# Tuning a minibinder against a Chloroflexota pseudouridine synthase

The target is a pseudouridine synthase from Chloroflexota, or possibly one domain of it.

Target sequence: MIKIIYSDEVILVIDKPAGLHTLPDGYDANLPYVRGMLEPEYGRLWIVHRLDRETSGVLVLARTAEAHRALNTQFEQHQVRKIYHALVVGSPDWKETTVRLPLRTNVGHRHRTAVDPQRGKPAVTHLRVLERFEGTTLVEAAPETGRTHQIRAHLAALGYPIVGDELYGGGPSPAGLSLHALSLEITHPVTGERMKFEAENSKLRLPK

The binder is a 68-residue minibinder that starts as: MSEEFKRLYAEGKRAVQRAFKSEKLEDYRKAYNILMEALKIAPEKRKAAIRFQLNILEAFIEVKEAEQ

Modelled complex:
């Protein structure tokens, strides 16, 4: 059901499918979510970071409280490297750019992320064009921070919303949100080894 | 979609990037005005994205005006 990329006594790394919540939905607790599906087999799990329900790709969970604290520190101190691929509407004029627009999450009844210069928290996303198509562009996104919907809001702010991102102006797509968490690089919370995990089976559908 | 819309929207997106880089009130206002004009003639499928950008520009304009 959920593909396991790596497992040991202290961490569990999965390839999260699109459409699955990381945590229970606040309005319908009966909806399936990653932790609830995995705990019967793997024991108690702690969340250290999240992917949007609509986003697929690499997600790490802690299996002990100590690993949870160690991983939280890495994420908070920006010591992890996260790489995403996004298919965006349009063709950016730039080849690379960095977006440093502050974000305030959970705004309004739709729970959108706002770019908010007064109340937003710092957010930084590095963007690089990988390949241009007719009407769309494949972009690599490397966020330094992990605000909710960060990549989606930052791309939309520039005028290049993600294909299938109905919340931020990318319109509907049969394939859903064209955003994929391709890889995650962390320091193992016990051994100190630098480890990189990649999703093998969660790839964007690209135009021909 | 019309050639007029395509030109205006491209100009607006360039103005947005310029404003985010310069952080000058005049650049935010210029980007806002161009995107407002683009919105008036935008195809329905593009309006949500343009409105999202306009809301952002409005927030920055308010902050910069308060600093003046």
């Amino acid at each position: 059901m959920i593909k396991i990329i790596y497992s040991d006594e202290v961490i569990l790394v999965i390839d999260k499918p699109a459409g699955l919540h990381t945590l229970p939905d606040g309005y319908d607790a009966n909806l399936p979510y990653v932790r609830g599906m995995l705990e019967p087999e793997y024991g108690r799990l702690w969340i250290v970071h999240r992917l949007d329900r609509e986003t697929s790709g690499v997600l790490v969970l802690a299996r002990t409280a100590e690993a949870h604290r160690a991983l939280n520190t890495q994420f908070e101190q920006h010591q992890v490297r996260k790489i995403y691929h996004a298919l965006v509407v349009g063709s950016p004029d730039w080849k690379e750019t960095t977006v440093r627009l502050p974000l305030r999450t959970n705004v309004g009844h739709r729970h959108r992320t706002a770019v908010d210069p007064q109340r937003g928290k710092p957010a930084v996303t590095h963007l690089r064009v990988l390949e241009r198509f007719e009407g769309t562009t494949l972009v690599e996104a490397a966020p330094e921070t992990g605000r909710t919907h960060q990549i989606r809001a930052h791309l939309a702010a520039l005028g290049y919303p993600i294909v299938g991102d109905e919340l931020y102006g990318g319109g509907p797509s049969p394939a859903g949100l064209s955003l994929h968490a391709l890889s995650l690089e962390i320091t193992h919370p016990v051994t100190g080894e630098r480890m990189k995990f990649e999703a093998e089976n969660s790839k964007l559908r690209l135009p021909k | 979609m019309s050639e007029e819309f395509k030109r205006l929207y491209a100009e607006g997106k360039r103005a947005v990037q310029r404003a985010f880089k310069s952080e000058k009130l005049e650049d935010y206002r210029k980007a806002y005005n161009i995107l407002m004009e683009a919105l008036k003639i935008a195809p329905e499928k593009r309006k949500a994205a343009i409105r999202f950008q306009l809301n952002i520009l409005e927030a920055f304009i308010e902050v910069k005006e308060a600093e003046q």

The site is largely nonpolar, combining a target helix bearing Ala153, Ala156, Ala157 and Leu158 with loops bearing Leu101, Val115, Pro117 and Tyr168. The starting binder meets it mainly through helix 3, supported by helix 1. All structures and binding effects described here are computed predictions, not laboratory measurements.

Each trial mutates the parent sequence, meaning the best design so far. Residues below belong to the binder unless marked as the target's.

## p.Ala49Tyr and p.Gln53Thr

Is complex formation favoured or disfavoured by p.Ala49Tyr with p.Gln53Thr?

Prediction: Neither; it is about the same, and the parent sequence stays. In helix 3, Ala49 lay against target Gly169 and Gln53 hydrogen-bonded to the backbone of target Ala157. The binder now sits differently, with Tyr49 on target Leu130 and Leu138, and Thr53 grazing target Phe133 and Leu138.

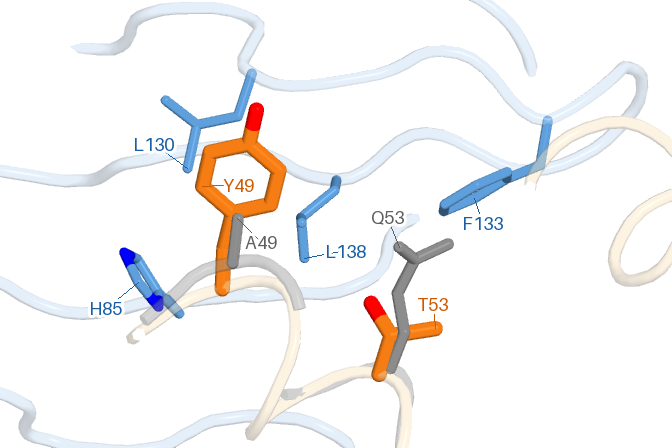
Close-up of p.Ala49Tyr and p.Gln53Thr with the old binder overlaid on the new pose, showing old side chains in gray, new ones in orange, and target Leu130, Phe133 and Leu138 in blue. Throughout, dashed lines are the polar contacts of just the one model drawn; a bond that most other predictions lack is treated as absent in the text.

## p.Phe20Trp, p.Ala59Trp and p.Phe60Asn

What is the verdict on p.Phe20Trp, p.Ala59Trp and p.Phe60Asn: tighter, looser or the same?

Prediction: Much looser, with no reliable placement of the binder. Phe20 in helix 1 and Phe60 in helix 3 both covered target Leu101, while Ala59 met target Pro117. The tryptophans may crowd this patch, and polar asparagine may cover it poorly.

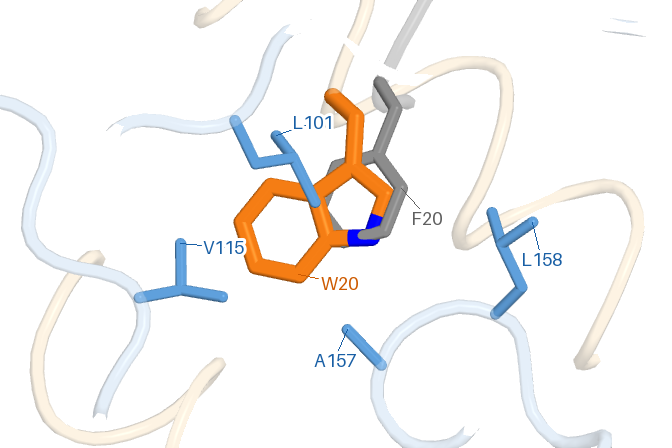
The p.Phe20Trp mutation beside target Leu101, Val115, Ala157 and Leu158.

## p.Met1Glu and p.Arg18Lys

A quick check on p.Met1Glu with p.Arg18Lys: gain, loss or wash?

Prediction: A large loss, leaving the binding geometry uncertain. Neither Met1 at the chain's start nor Arg18 in helix 1 touched the target consistently, so the contacts do not explain this result.

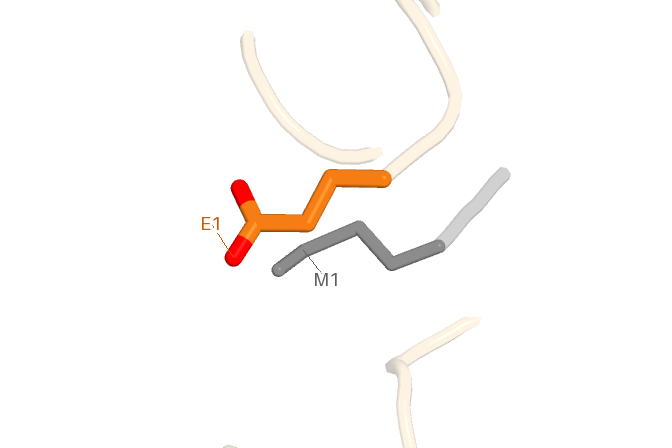
The p.Met1Glu mutation, with no target residue near enough to draw.

## p.Lys13Pro, p.Arg14Ala and p.Gln53Ala

True or false: p.Lys13Pro, p.Arg14Ala and p.Gln53Ala together weaken binding?

Prediction: True, greatly, and no dependable complex emerges. Lys13 rested on target Gly159 and Tyr160, and Arg14 brushed target Asp93. Proline may disrupt helix 1, while alanine cannot make Gln53's side-chain hydrogen bond.

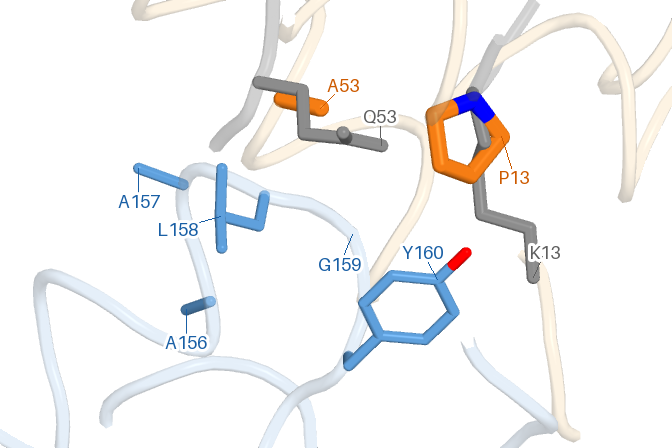
The p.Lys13Pro and p.Gln53Ala mutations near target Ala157, Gly159 and Tyr160.

## p.Lys13Gln, p.Ala48Gly and p.Ile56Met

Would you expect p.Lys13Gln, p.Ala48Gly and p.Ile56Met to help the binder engage?

Prediction: Yes, they should help greatly, and all three enter the parent sequence. Gln13 touches the target more lightly than lysine did, and position 48 still skims target Gly169. Met56, in helix 3, keeps isoleucine's contacts with target Val115 and Ala157.

Elsewhere, Tyr9 gains a hydrogen bond to the backbone of target Gly159, Ala49 reaches target Pro161, and Phe52 reaches target Val115. Flexible, unbranched methionine may let the helix settle better, though no mutation can be credited alone.

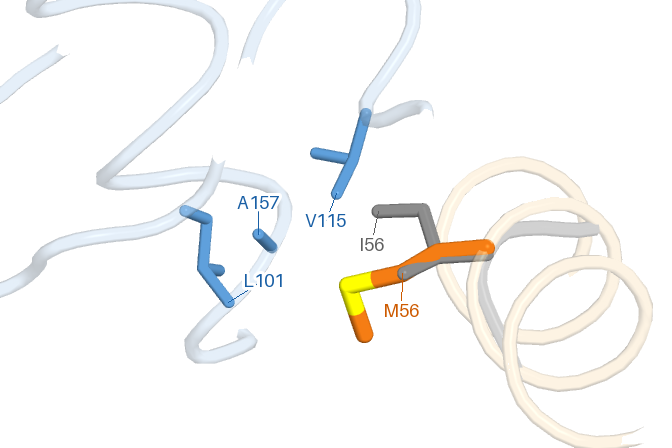
The p.Ile56Met mutation beside target Leu101, Val115 and Ala157.

## p.Phe52Tyr and p.Val63Leu

Does p.Phe52Tyr with p.Val63Leu favour or disfavour binding?

Prediction: It strongly disfavours binding. Phe52 nestled between the target helix and target Val115 and Tyr168. Tyrosine hydrogen-bonds to the backbone of target Thr113 and Val115, but the binder shifts, and position 63 leaves target Pro117 to graze target Arg104. New hydrogen bonds may not repay disturbed packing.

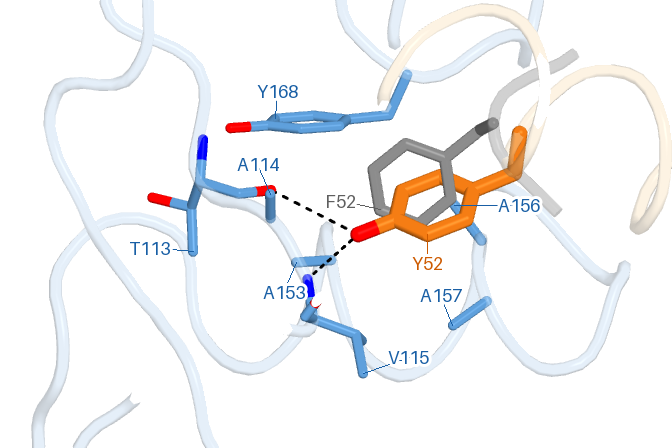
The p.Phe52Tyr mutation among target Thr113, Val115, Ala156 and Tyr168.

## p.Arg46Val and p.Met56Tyr

Is complex formation favoured or disfavoured by p.Arg46Val with p.Met56Tyr?

Prediction: Heavily disfavoured. Position 46 in helix 3 loses its faint contact with target Val89. Tyr56 keeps methionine's partners and hydrogen-bonds to the backbone of target Ala157, and Arg14 gains a salt bridge to target Asp93. However, Phe60 loses target Val115, suggesting that the rigid new ring disturbs its neighbour.

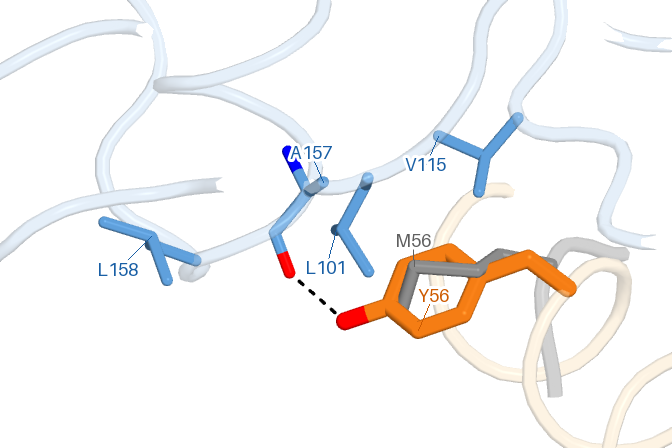
The p.Met56Tyr mutation near target Val115, Ala157 and Leu158.

## p.Gln13Thr, p.Phe52Trp and p.Met56Trp

Is binding tighter, looser or the same with p.Gln13Thr, p.Phe52Trp and p.Met56Trp?

Prediction: Far looser, without a trustworthy bound arrangement. Gln13 made only light contact, whereas Phe52 and Met56 shared target Val115 and Ala157. Two tryptophans may overfill that space, and threonine may make helix 1 less stable.

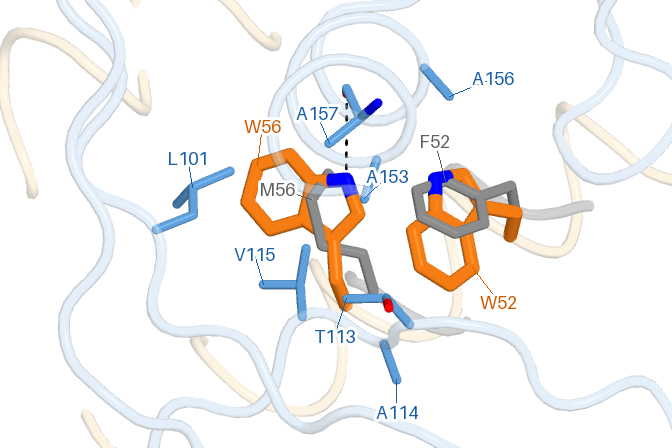
The p.Phe52Trp and p.Met56Trp mutations beside target Val115, Ala153 and Ala157.

## p.Met56Ile and p.Val63Ala

Gain, loss or wash for p.Met56Ile with p.Val63Ala?

Prediction: A large loss. Ile56 retains target Val115 and Ala157, and Ala63 retains target Pro117 while adding target Gln118. Yet Ala49 loses target Pro161 and Phe52 loses target Val115. Both contacts appeared when methionine came in, which hints that it seats the helix better, although the smaller residue at 63 may also matter.

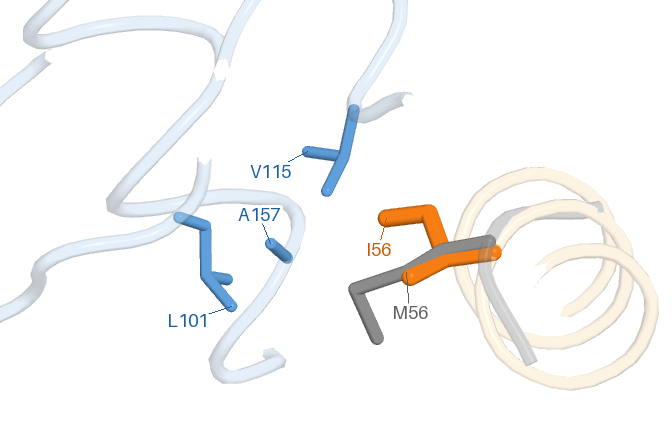
The p.Met56Ile mutation with target Leu101, Val115 and Ala157.

## p.Arg14Asn, p.Phe52Ile and p.Ala59Ile

True or false: p.Arg14Asn, p.Phe52Ile and p.Ala59Ile make this a weaker binder?

Prediction: True, it becomes weaker. Positions 14 and 59 keep their partners, but Ile52 meets only target Arg112 and Tyr168, apparently unable to span the target alanines as the ring did. Phe60 also loses target Leu101, and Val63 slips from target Pro117 to Gln118.

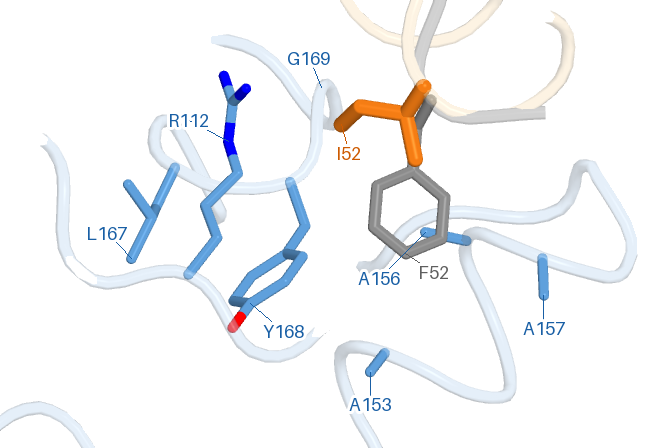
The p.Phe52Ile mutation among target Arg112, Ala153, Ala156 and Tyr168.

## p.Phe52Val and p.Ala59Ile

Should p.Phe52Val with p.Ala59Ile help the binder engage the target?

Prediction: No, it should hinder engagement severely. Of the ring's partners, Val52 keeps only target Tyr168, and positions 60 and 63 change as in the previous trial. Valine is probably too short, but both trials include Ile59, whose bulk against target Pro117 could also displace the helix.

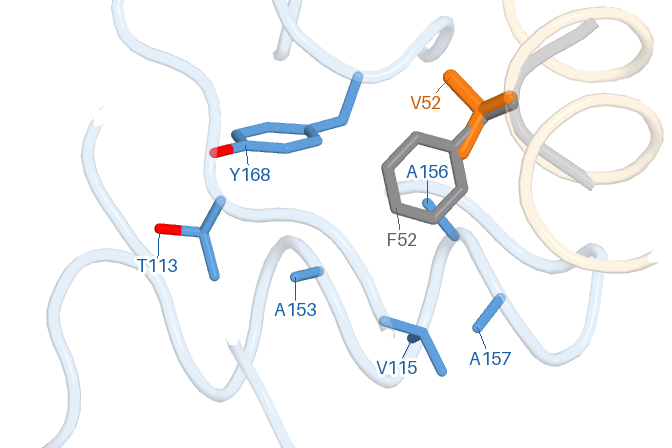
The p.Phe52Val mutation near target Val115, Ala153, Ala157 and Tyr168.

## p.Arg46Glu, p.Gln53Arg and p.Met56Tyr

Do p.Arg46Glu, p.Gln53Arg and p.Met56Tyr favour or disfavour binding?

Prediction: They sharply disfavour it, and the binder cannot be placed with confidence. The charge near target Val89 reverses, a long arginine replaces the glutamine bonded to target Ala157, and a ring replaces the methionine on target Val115. Crowding is plausible, but the effects cannot be separated.

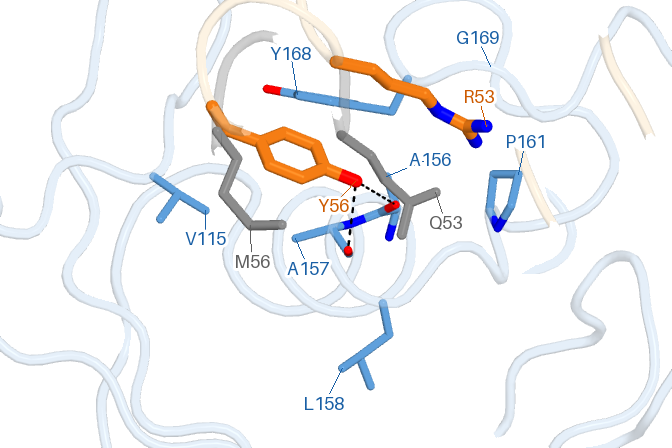
The p.Met56Tyr and p.Gln53Arg mutations beside target Val115, Ala157 and Pro161.

## p.Arg46Trp, p.Gln53Trp and p.Phe60Leu

Is complex formation favoured or disfavoured by p.Arg46Trp, p.Gln53Trp and p.Phe60Leu?

Prediction: Strongly disfavoured, with no convincing binding mode. Arg46 only brushed target Val89. Tryptophan at 53 probably cannot reproduce glutamine's hydrogen bond, and leucine may cover target Leu101, Val115 and Pro117 less fully than Phe60 did.

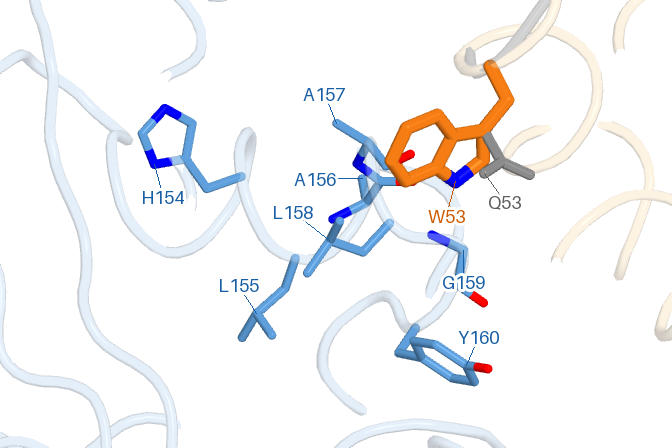
The p.Gln53Trp mutation, overlaid on the parent's pose, near target Ala156, Ala157 and Gly159.

## p.Lys45Met, p.Phe60Tyr and p.Val63Leu

What is the verdict on p.Lys45Met, p.Phe60Tyr and p.Val63Leu: tighter, looser or the same?

Prediction: About the same, so the parent sequence stays. Position 45 in helix 3 still skims target Gly169, Leu63 adds target Gln118, and Phe20 loses target Leu158. Tyr60 preserves phenylalanine's contacts, suggesting that either six-membered ring suits this nonpolar patch.

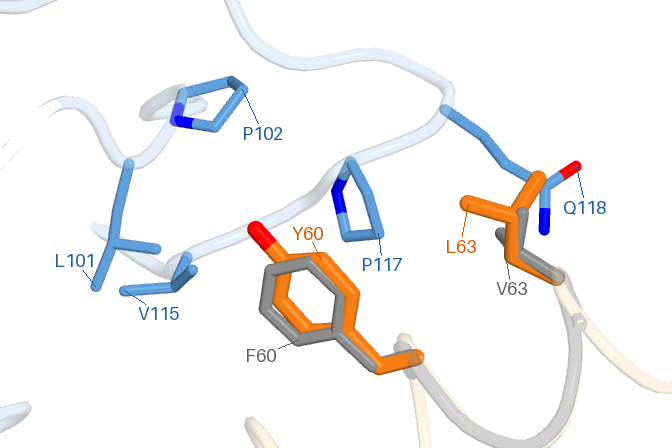
The p.Phe60Tyr and p.Val63Leu mutations with target Leu101, Val115, Pro117 and Gln118.

## p.Gly48Ser and p.Phe60His

A quick check on p.Gly48Ser with p.Phe60His: gain, loss or wash?

Prediction: A large loss. Ser48 grazes target Gly169 as glycine did, but His60 gives up target Leu101 and Val115, keeping only Pro117. Ala49 also loses target Pro161. Histidine's smaller, more polar ring seems a poor match for these hydrocarbon side chains.

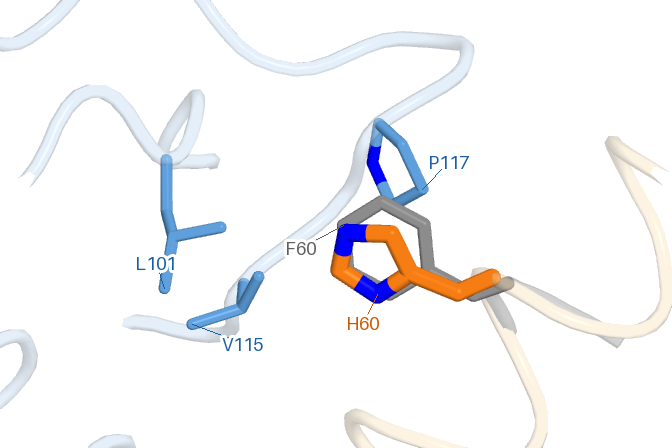
The p.Phe60His mutation beside target Leu101, Val115 and Pro117.

## p.Arg46Tyr, p.Phe60Lys and p.Val63Ser

True or false: p.Arg46Tyr, p.Phe60Lys and p.Val63Ser weaken binding?

Prediction: True, by a wide margin, and the bound position becomes uncertain. Arg46 was peripheral, but Phe60 and Val63 both lay on target Pro117. Charged lysine and small, polar serine probably sacrifice that nonpolar cover.

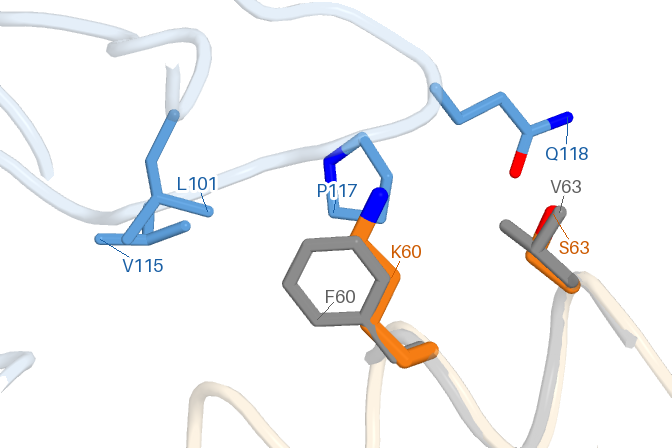
The p.Phe60Lys and p.Val63Ser mutations, overlaid on the parent's pose, near target Leu101, Val115 and Pro117.

## p.Ala49Val and p.Phe52Tyr

Would you expect p.Ala49Val with p.Phe52Tyr to help the binder engage?

Prediction: Yes, it should help, and both mutations join the parent sequence. Where alanine met target Pro161 and Gly169, Val49 meets target Ala156, Gly159 and Pro161. Tyr52 loses target Val115 but keeps the ring's other contacts and hydrogen-bonds to the backbone of target Thr113. The same tyrosine fared badly alongside p.Val63Leu, so its value seems to depend on context; valine may help hold it in place.

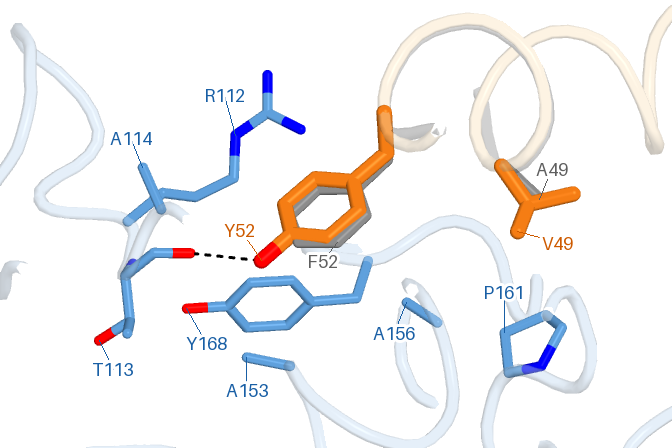
The p.Phe52Tyr and p.Ala49Val mutations among target Thr113, Ala156, Pro161 and Tyr168.

## p.Tyr52Phe and p.Phe60His

Does p.Tyr52Phe with p.Phe60His favour or disfavour binding?

Prediction: It strongly disfavours binding. Phe52 regains target Val115 but lacks the hydroxyl that bonded to target Thr113. His60 again retains only target Pro117, which casts further suspicion on histidine without isolating its effect.

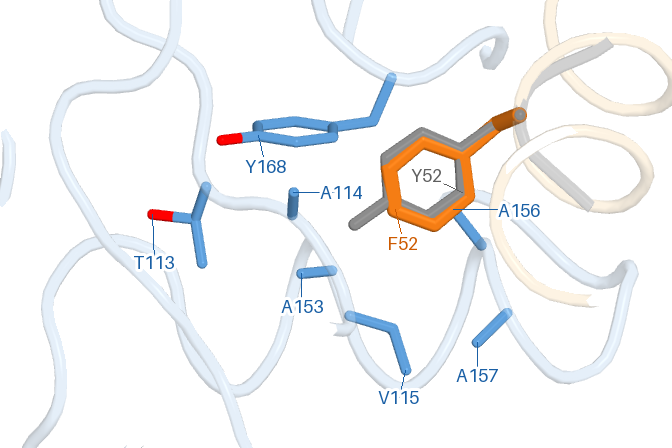
The p.Tyr52Phe mutation near target Thr113, Val115 and Tyr168.

## What this target wants from a binder

The best design carries p.Lys13Gln, p.Ala48Gly, p.Ala49Val, p.Phe52Tyr and p.Ile56Met, and is predicted to bind far better than the start.

Final sequence: MSEEFKRLYAEGQRAVQRAFKSEKLEDYRKAYNILMEALKIAPEKRKGVIRYQLNMLEAFIEVKEAEQ

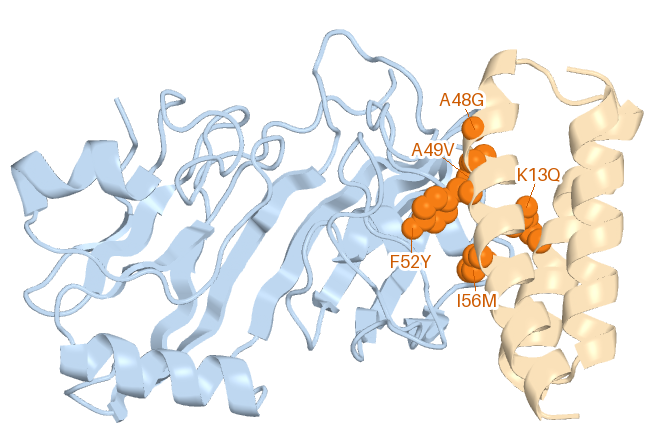
The whole final complex, with the target pale blue, the binder pale orange, and side chains that differ from the start as orange spheres.

The predictions favour a mostly nonpolar face on helix 3, anchored by six-membered aromatic rings at 52 and 60. Tyr52, paired with Val49, covers the target's helical alanines and reaches a loop backbone. Phenylalanine or tyrosine at 60 covers target Leu101, Val115 and Pro117. Flexible Met56 fits between the rings, while Ala59 and Val63 rest on target Pro117 and Phe20 adds cover from helix 1. Gln53 and Tyr9 supply hydrogen bonds to the target backbone at Ala157 and Gly159.

The predictions disfavour designs with branched aliphatic residues or tryptophan at 52, aromatic residues at 56, bulky replacements at 53, or histidine, asparagine, lysine or leucine at 60. Since mutations always came in groups, these preferences are inferences. Overall, the predictions favour added hydrogen bonds only where the surrounding nonpolar packing largely survives.